# Side chains at the interface of a minibinder and a GNAT family N-acetyltransferase

The target was a GNAT family N-acetyltransferase from Micrococcaceae.

Target sequence: MTFIVRRARPDEYGNIGQLTLTGFGHLEPGASLPDEERLALLLDAEGRDHQGVLLVAEGTDGGLLGTASIFPHGVPYARQARAGEAELRLLAVLPAARKQGLGAALLAEGAKIAAEWGAERLVLDTGQHNLRSQRLYVRFGFEHRPERDVHREPPKVPLSVFTLDLPHRSGPAAAASRLGAATESRDNAVV

Starting minibinder: DEDEEEERYLLRLLLLMIRLHRRLLRRYRRLRRAARDADAADGADARRRRRASRHGRRQVQNAFGNIRFVADVLAVARRLIERRRRRRDRDG

Structure prediction before any mutation:
Amino acid sequence: MTFIVRRARPDEYGNIGQLTLTGFGHLEPGASLPDEERLALLLDAEGRDHQGVLLVAEGTDGGLLGTASIFPHGVPYARQARAGEAELRLLAVLPAARKQGLGAALLAEGAKIAAEWGAERLVLDTGQHNLRSQRLYVRFGFEHRPERDVHREPPKVPLSVFTLDLPHRSGPAAAASRLGAATESRDNAVV
Amino acid sequence: DEDEEEERYLLRLLLLMIRLHRRLLRRYRRLRRAARDADAADGADARRRRRASRHGRRQVQNAFGNIRFVADVLAVARRLIERRRRRRDRDG
């Protein structure tokens, strides 16, 4: 299957929110329903792209097939990341597009972005029983960190936390890139 | 049975969507107010005002799109619940 991974455009935010819900299956009969706060998070593509980078996987026909969010440490949507880490959240691939490398491609681009930010690790979590996602993460190179797992009150499922060590980026180029991104404002950009 | 379980699921989904719809409406109203306040702000140059206005309009448009999506899901859930009840009434 041919696809590309790229940053979302602002005119795609509505579609991405809906895609995220479809990819997790939250609105299908028989599925465990998320709470209102989680649904609001899933729909908030603008907030996701504002606090970090919102990625999409785009097929050859221009259709969006998957999405993921990458957050730096310290923003409101990052819940597991510690200092020196970036966090990947809300990875979703449409059911018909699964098992064709889209999940791995989104993880790879997320890891690249995190490394460009200077993060030492990329962190994510998933439900304790979400074995499909956990197999993807382990196959990609993530390691389960049981000491970081999160207990939650039923009906919420406990979270298993996984980390990926990132290659070190050192020297002036990495520092300049982080400073350039942080010091440039949307006021200075046209488009 | 399966019909009762599916109706309970649809009722839970309906209630969840109603709560989400209320939450999105509150956010939309806040964004509308913030956009009006930004448009009325004194002391900003014209370029800064134009950028703030574009950002505010995009925020409002995105919030409205989410409201419409949730309203559509609500309408579907209500229709499916109604159809199941009509079938049950005819069969019972």

All structures and all gains or losses in binding described here were predicted by computation, and none was checked by experiment.

## Nonpolar side chains of the two binder helices

Bearing the L80W substitution, the binder was predicted to bind the target more strongly. Neither leucine nor tryptophan made lasting contact with the target from this position in helix 2, so the effect was probably indirect. The binder shifted, and its Y9 traded hydrogen bonds to the backbone of target L27 and E28 for bonds to target H26, while binder E6 met target P29. This variant became the parent.

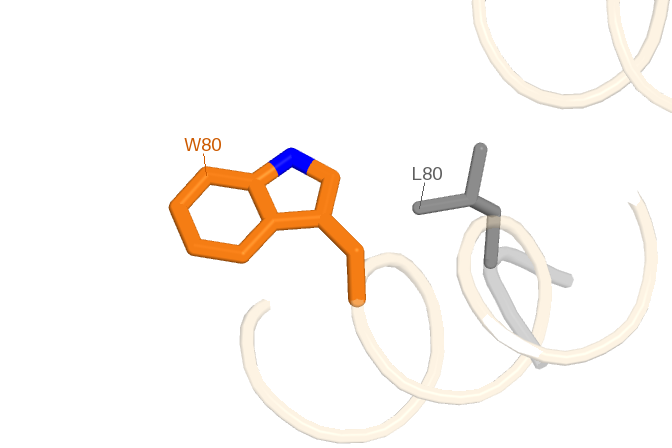
Binder change L80W, with no target residue near enough to draw; close-ups show the old side chain in gray, the new one in orange and target residues in blue. The close-ups each come from a single predicted structure, whose polar contacts are dashed; the description keeps to bonds found in a majority of the models.

Against the target, L16G+M17N+R58N made for a much worse binder in the prediction. In helix 1, binder L16 had rested against target P34, E36 and L39, and binder M17 against L39. The glycine held no contact, and the binder adopted a different pose in which its N17 hydrogen-bonded to the backbone of target L27. In helix 2, binder N58 only grazed target E46, where arginine had formed a salt bridge. No single change could be blamed from this variant alone.

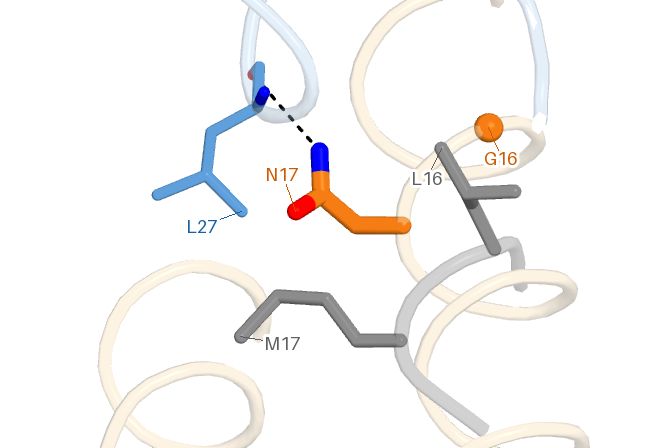
Binder changes L16G and M17N, shown with target L27.

F69V was expected to weaken the complex greatly. Binder F69, in helix 2, had lain against target Q18 and L27, and with valine the binder could not be placed reliably. A short, branched side chain probably could not span the distance that the aromatic ring had covered.

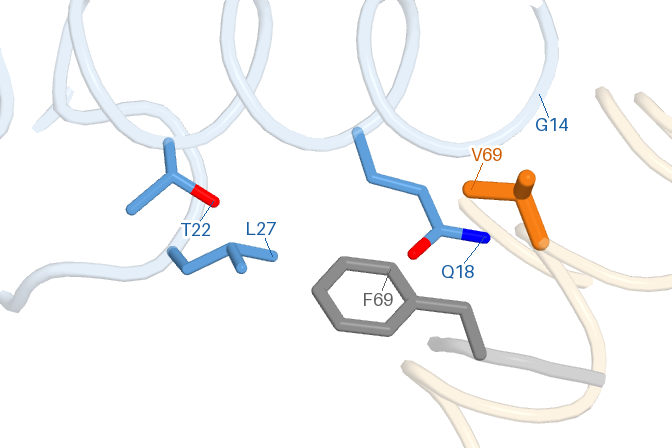
Binder change F69V, shown with target G14, Q18, T22 and L27.

The predicted consequence of M17N alone was greatly weakened binding. The binder's methionine had made a hydrophobic contact with target L39, and the variant had no dependable binding mode. Asparagine is shorter and its amide needs hydrogen-bond partners, which a leucine side chain cannot supply.

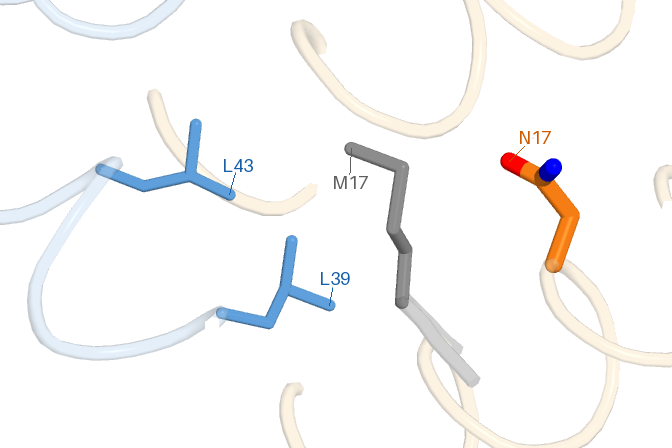
Binder change M17N, shown with target L39 and L43.

With L16G as its only substitution, the binder was modelled to bind far less strongly. Its position on the target became uncertain once the leucine lying against target P34, E36 and L39 was gone. Glycine offers no side chain to bury and also destabilizes helices, and either effect could have contributed. Thus L16G and M17N were each damaging enough to account for the earlier triple variant.

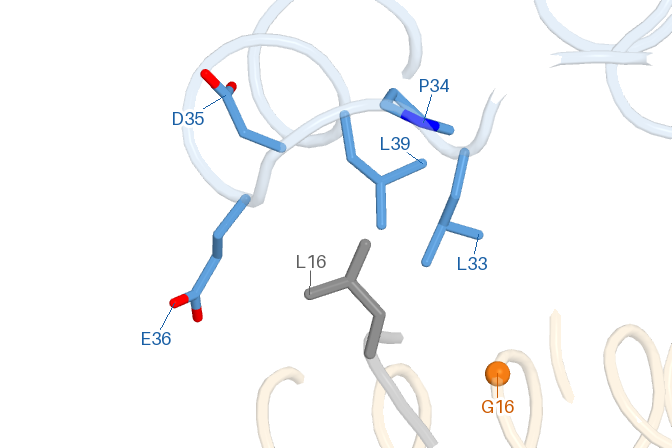
Binder change L16G, shown with target L33, P34, D35, E36 and L39.

L16K also made for a much worse binder by prediction. A lysine at this binder position might seem a good partner for target E36, but no credible complex emerged. Together with the glycine result, this suggested that the site needed nonpolar bulk against target P34 and L39, and that a flexible, charged side chain was no substitute.

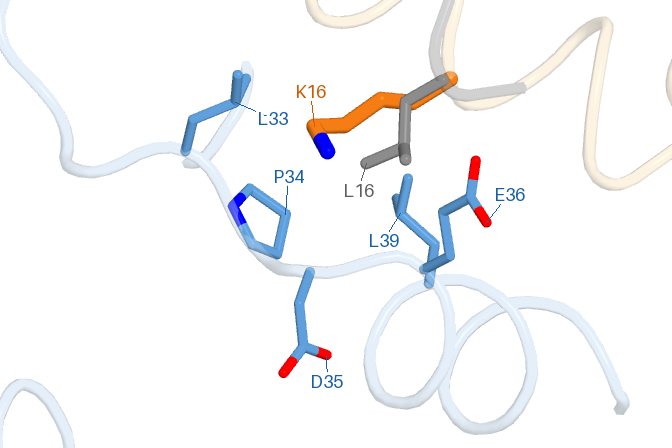
Binder change L16K, shown with target L33, P34, D35, E36 and L39.

## Polar positions facing the target's acidic residues

R23Y was expected to weaken the complex severely. Binder R23, in helix 1, had lain along target E36 and formed a salt bridge with it, whereas the tyrosine variant could not be docked with any certainty. Tyrosine is large and can donate a hydrogen bond, but it lacks the positive charge that probably mattered here.

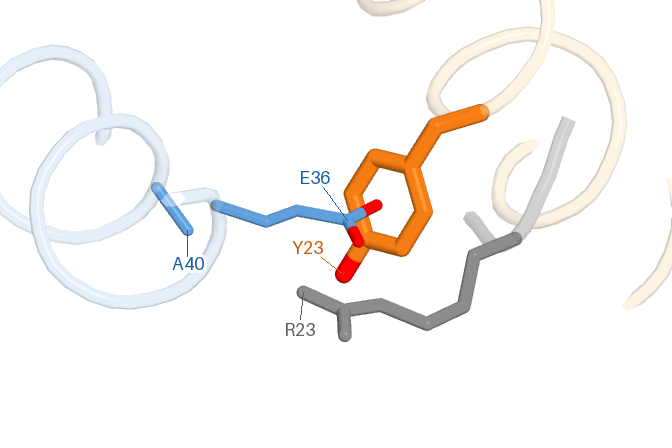
Binder change R23Y, shown with target E36 and A40.

The computed consequence of R27K+Q59R+V70A was a large loss of binding. None of these binder residues had been a major contact: R27 had no stable partner, Q59 brushed target D44, and V70 brushed target L21 and L27. The variant nevertheless had no reliable pose. The old contacts did not explain so large an effect, and the three changes could not be separated.

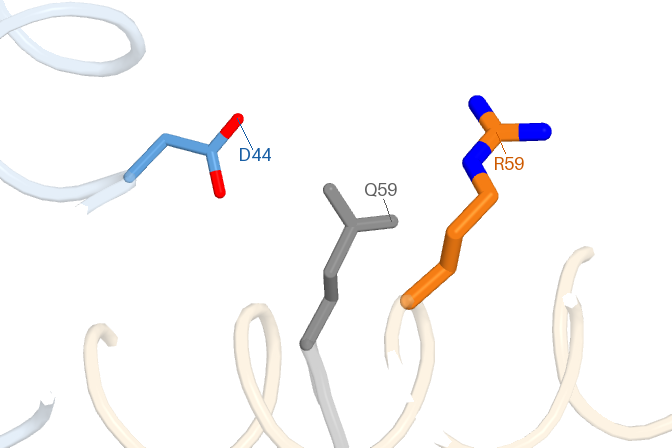
Binder change Q59R, shown with target D44.

Bearing the R58S substitution, the binder was predicted to bind with about the same strength, and the parent was kept. The salt bridge from binder R58 to target E46 disappeared, and serine made only a glancing contact there. This ion pair was apparently dispensable, perhaps because a salt bridge exposed to water often gains little over leaving both charges solvated.

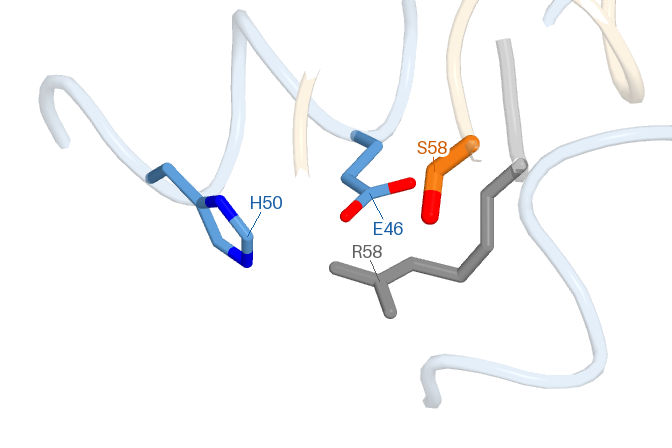
Binder change R58S, shown with target E46 and H50.

## The target's H26 loop and the face of binder helix 2

Against the target, Y9F made for a far worse binder in the model. Binder Y9, in helix 1, had hydrogen-bonded to target H26 and to the backbone of H26 and S32, while nestling among H26, A31, S32 and L33. Phenylalanine still touched this loop, at target E28, P29, A31 and L33, but made none of those bonds. Binder F69 gained contacts with target L21 and L43, while binder H55 and R58 lost interactions with target E46. Since only a hydroxyl was removed, that group probably fixed the ring's place in the loop.

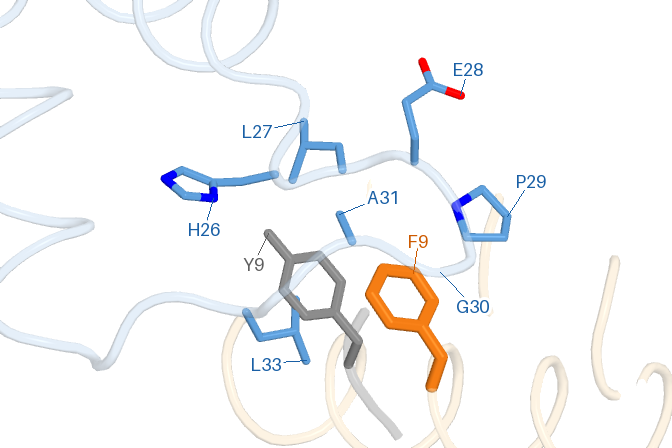
Binder change Y9F, shown with target H26, L27, E28, P29, G30, A31 and L33.

R58N+G65I+A75S was expected to weaken the complex. The binder shifted, so that its N58 lay against target D11 instead of E46. Binder I65 touched target G14 and made a backbone hydrogen bond to target Q18, while binder S75 stayed off the interface. Binder R23 and R27 formed new salt bridges with target E37 and E46, respectively, but binder Y9 lost side-chain interactions with target H26. Added bulk at position 65 may have displaced the helix, although no variant tested that change alone.

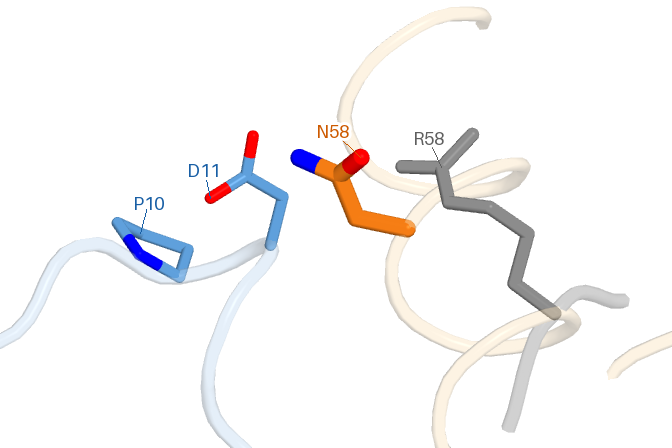
Binder change R58N, shown with target P10 and D11.

The predicted consequence of S53V+R58N+R79Q was greatly strengthened binding, and this variant became the parent. Binder N58 now lay against target E46 and hydrogen-bonded to it, while binder positions 53 and 79 had no lasting target contact before or after. Binder H55 and N66 gained hydrogen bonds to target D44 and Q18, respectively, and binder M17 reached target L43. Some contacts around the target's H26 loop were lost. Helix 2 seemed better seated, but the credit belonged to the set, since R58N had also appeared in two poorer variants and was never tried alone.

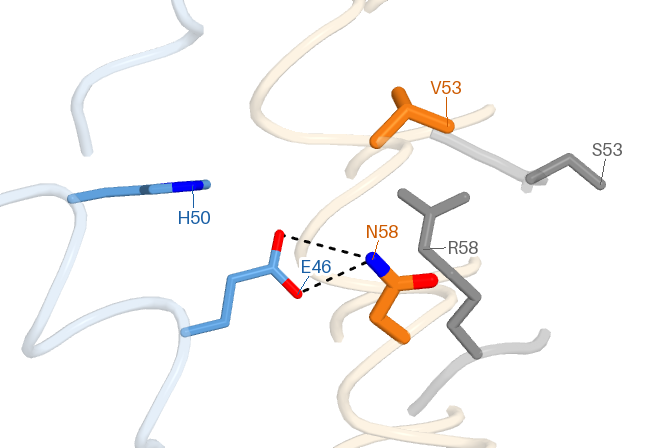
Binder changes R58N and S53V, shown with target E46 and H50.

## Helix 1 along target residues 26 to 39

Bearing Y9F+L16F+R19F, the binder was predicted to bind far less strongly than its new parent, and no trustworthy complex was obtained. The changes removed the hydroxyl of binder Y9, replaced binder L16 where it fitted among target L33, P34, E36 and L39, and took away the salt bridge from binder R19 to target E36. Y9F had already been very costly alone in the previous parent, so the effects of the other two phenylalanines remained unknown.

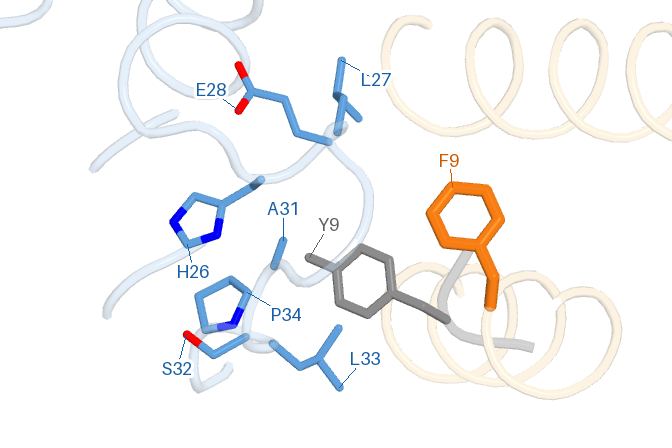
Binder change Y9F, shown with target H26, L27, E28, A31, S32, L33 and P34.

E2P+L16G+D39E made for a much worse binder in the calculation. Binder position 2, at the start of helix 1, and position 39, in a loop, held no target contact in either form. Binder G16 kept only a faint contact with target E36, and as the pose shifted, binder Y9 lost target S32 and binder M17 lost target L43. Given its earlier effect alone, L16G was the likeliest cause.

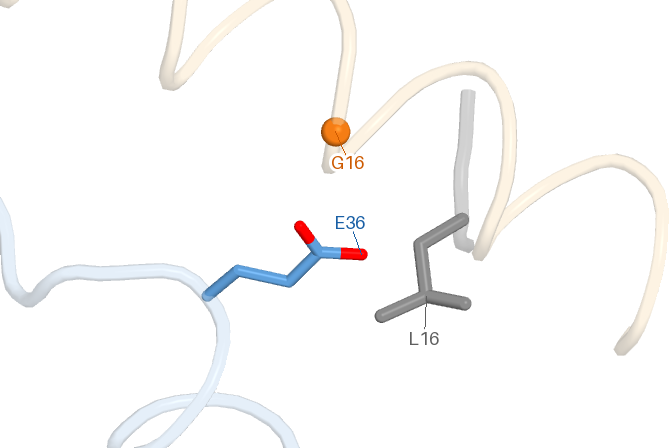
Binder change L16G, shown with target E36.

## Helix 2 beside target Q18, L27 and D44

F69T was expected to weaken the complex. Whereas the binder's phenylalanine had covered target Q18 and L27, threonine only skimmed Q18, and binder Y9 also lost its hold on target S32. The penalty was milder than for F69V, but the parents differed, so this did not establish a preference for threonine. Both results suggested that a small side chain left this site underfilled.

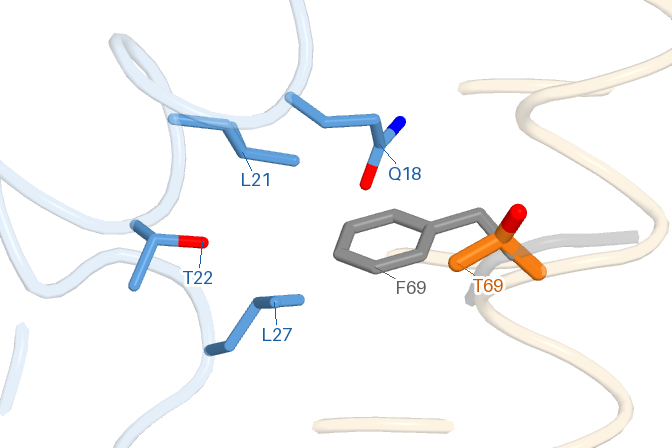
Binder change F69T, shown with target Q18, L21, T22 and L27.

The predicted consequence of V73I was essentially preserved binding, and the parent stayed in place. The extra carbon at binder position 73 turned a marginal contact with target L27 into a fuller one, while binder M17 lost contact with target L43. These small differences may have offset each other.

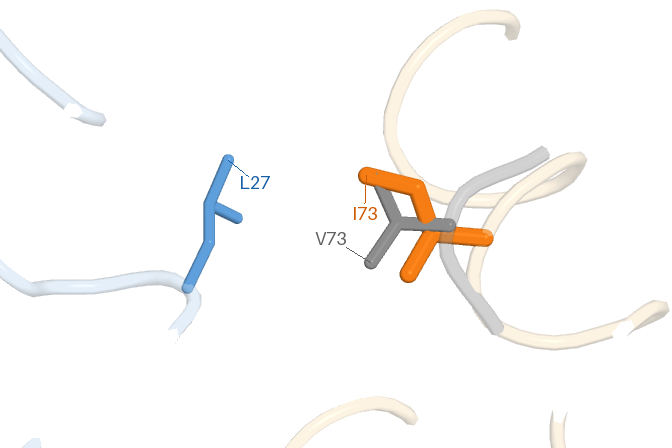
Binder change V73I, shown with target L27.

With the Q59R substitution, the binder was computed to bind far less strongly. Its glutamine had only brushed target D44, and the arginine formed a salt bridge there. However, the hydrogen bonds from binder H55 to target D44 and from binder N58 to target E46 vanished, as did the contact of binder M17 with target L43. The long arginine probably disrupted a polar arrangement worth more than its own ion pair. It may likewise have contributed to the result of R27K+Q59R+V70A.

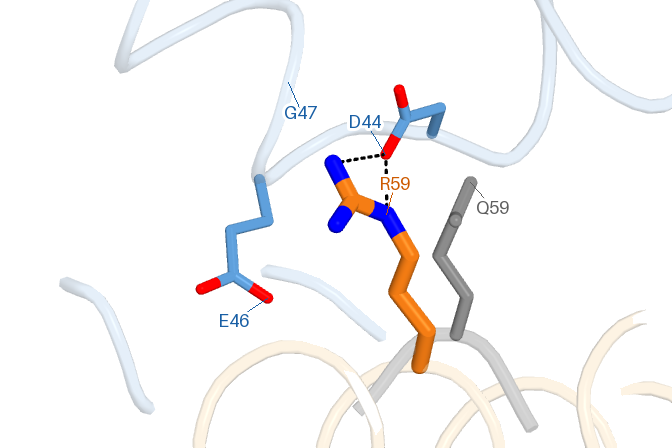
Binder change Q59R, shown with target D44, E46 and G47.

Against the target, L13R+R23H+H55L made for a far worse predicted binder, with no well-defined pose. Binder L13 had made a hydrophobic contact with target L33, for which arginine is poorly suited. Histidine at binder position 23 is shorter than arginine and mostly neutral, so it was unlikely to keep the salt bridge to target E36. Leucine at binder position 55 could not hydrogen-bond to target D44. Any of the three might have been responsible.

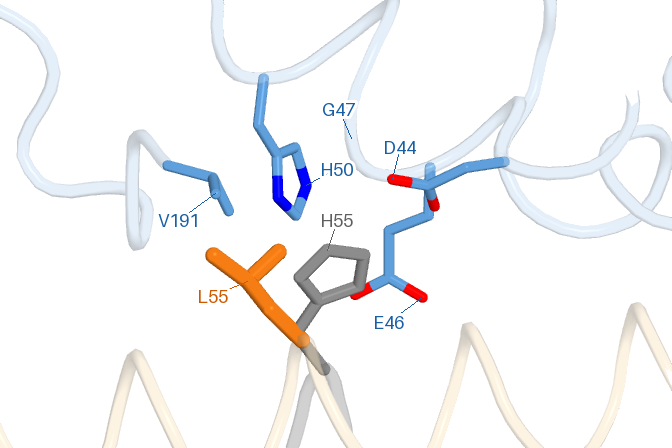
Binder change H55L, shown with target D44, E46, G47, H50 and V191.

## The interface as a whole

The best design carried S53V+R58N+R79Q+L80W. It was predicted to bind far better than the starting design, and its interface was modelled with confidence.

Final minibinder: DEDEEEERYLLRLLLLMIRLHRRLLRRYRRLRRAARDADAADGADARRRRRAVRHGRNQVQNAFGNIRFVADVLAVARQWIERRRRRRDRDG

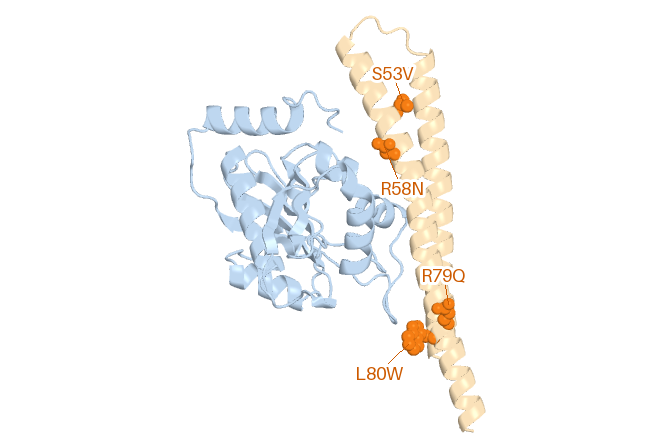
The whole final complex, with the target in pale blue, the binder in pale orange and the side chains that differ from the start as orange spheres.

On binder helix 1, the predictions favored a tyrosine at position 9, able to hydrogen-bond to the backbone of target H26 and S32. They also favored a nonpolar strip of binder L13, L16, M17 and L20 over the target surface formed by L33, P34, L39, A40 and L43, with binder R19 and R23 pairing with target E36. Single changes supported the importance of binder positions 9, 16, 17 and 23, whereas the case for 13, 19 and 20 rested mainly on their contacts.

On binder helix 2, the predictions favored a large side chain such as F69 against target Q18 and L27. They also favored uncharged hydrogen-bonding residues, with binder H55, N58 and N66 facing target D44, E46 and Q18, respectively. Position 58 did not need a positive charge, and position 73 accepted either valine or isoleucine. The substitutions at binder positions 53, 79 and 80 accompanied predicted gains without lasting target contact, so positions outside the interface also deserved attention.

The predictions argued against removing the hydroxyl of binder Y9, putting glycine or polar residues at 16 and 17, losing the arginine at 23, shrinking F69, or placing arginine at 59. An added salt bridge or hydrophobic contact was not enough in itself, and the favored designs kept both helices seated on the target.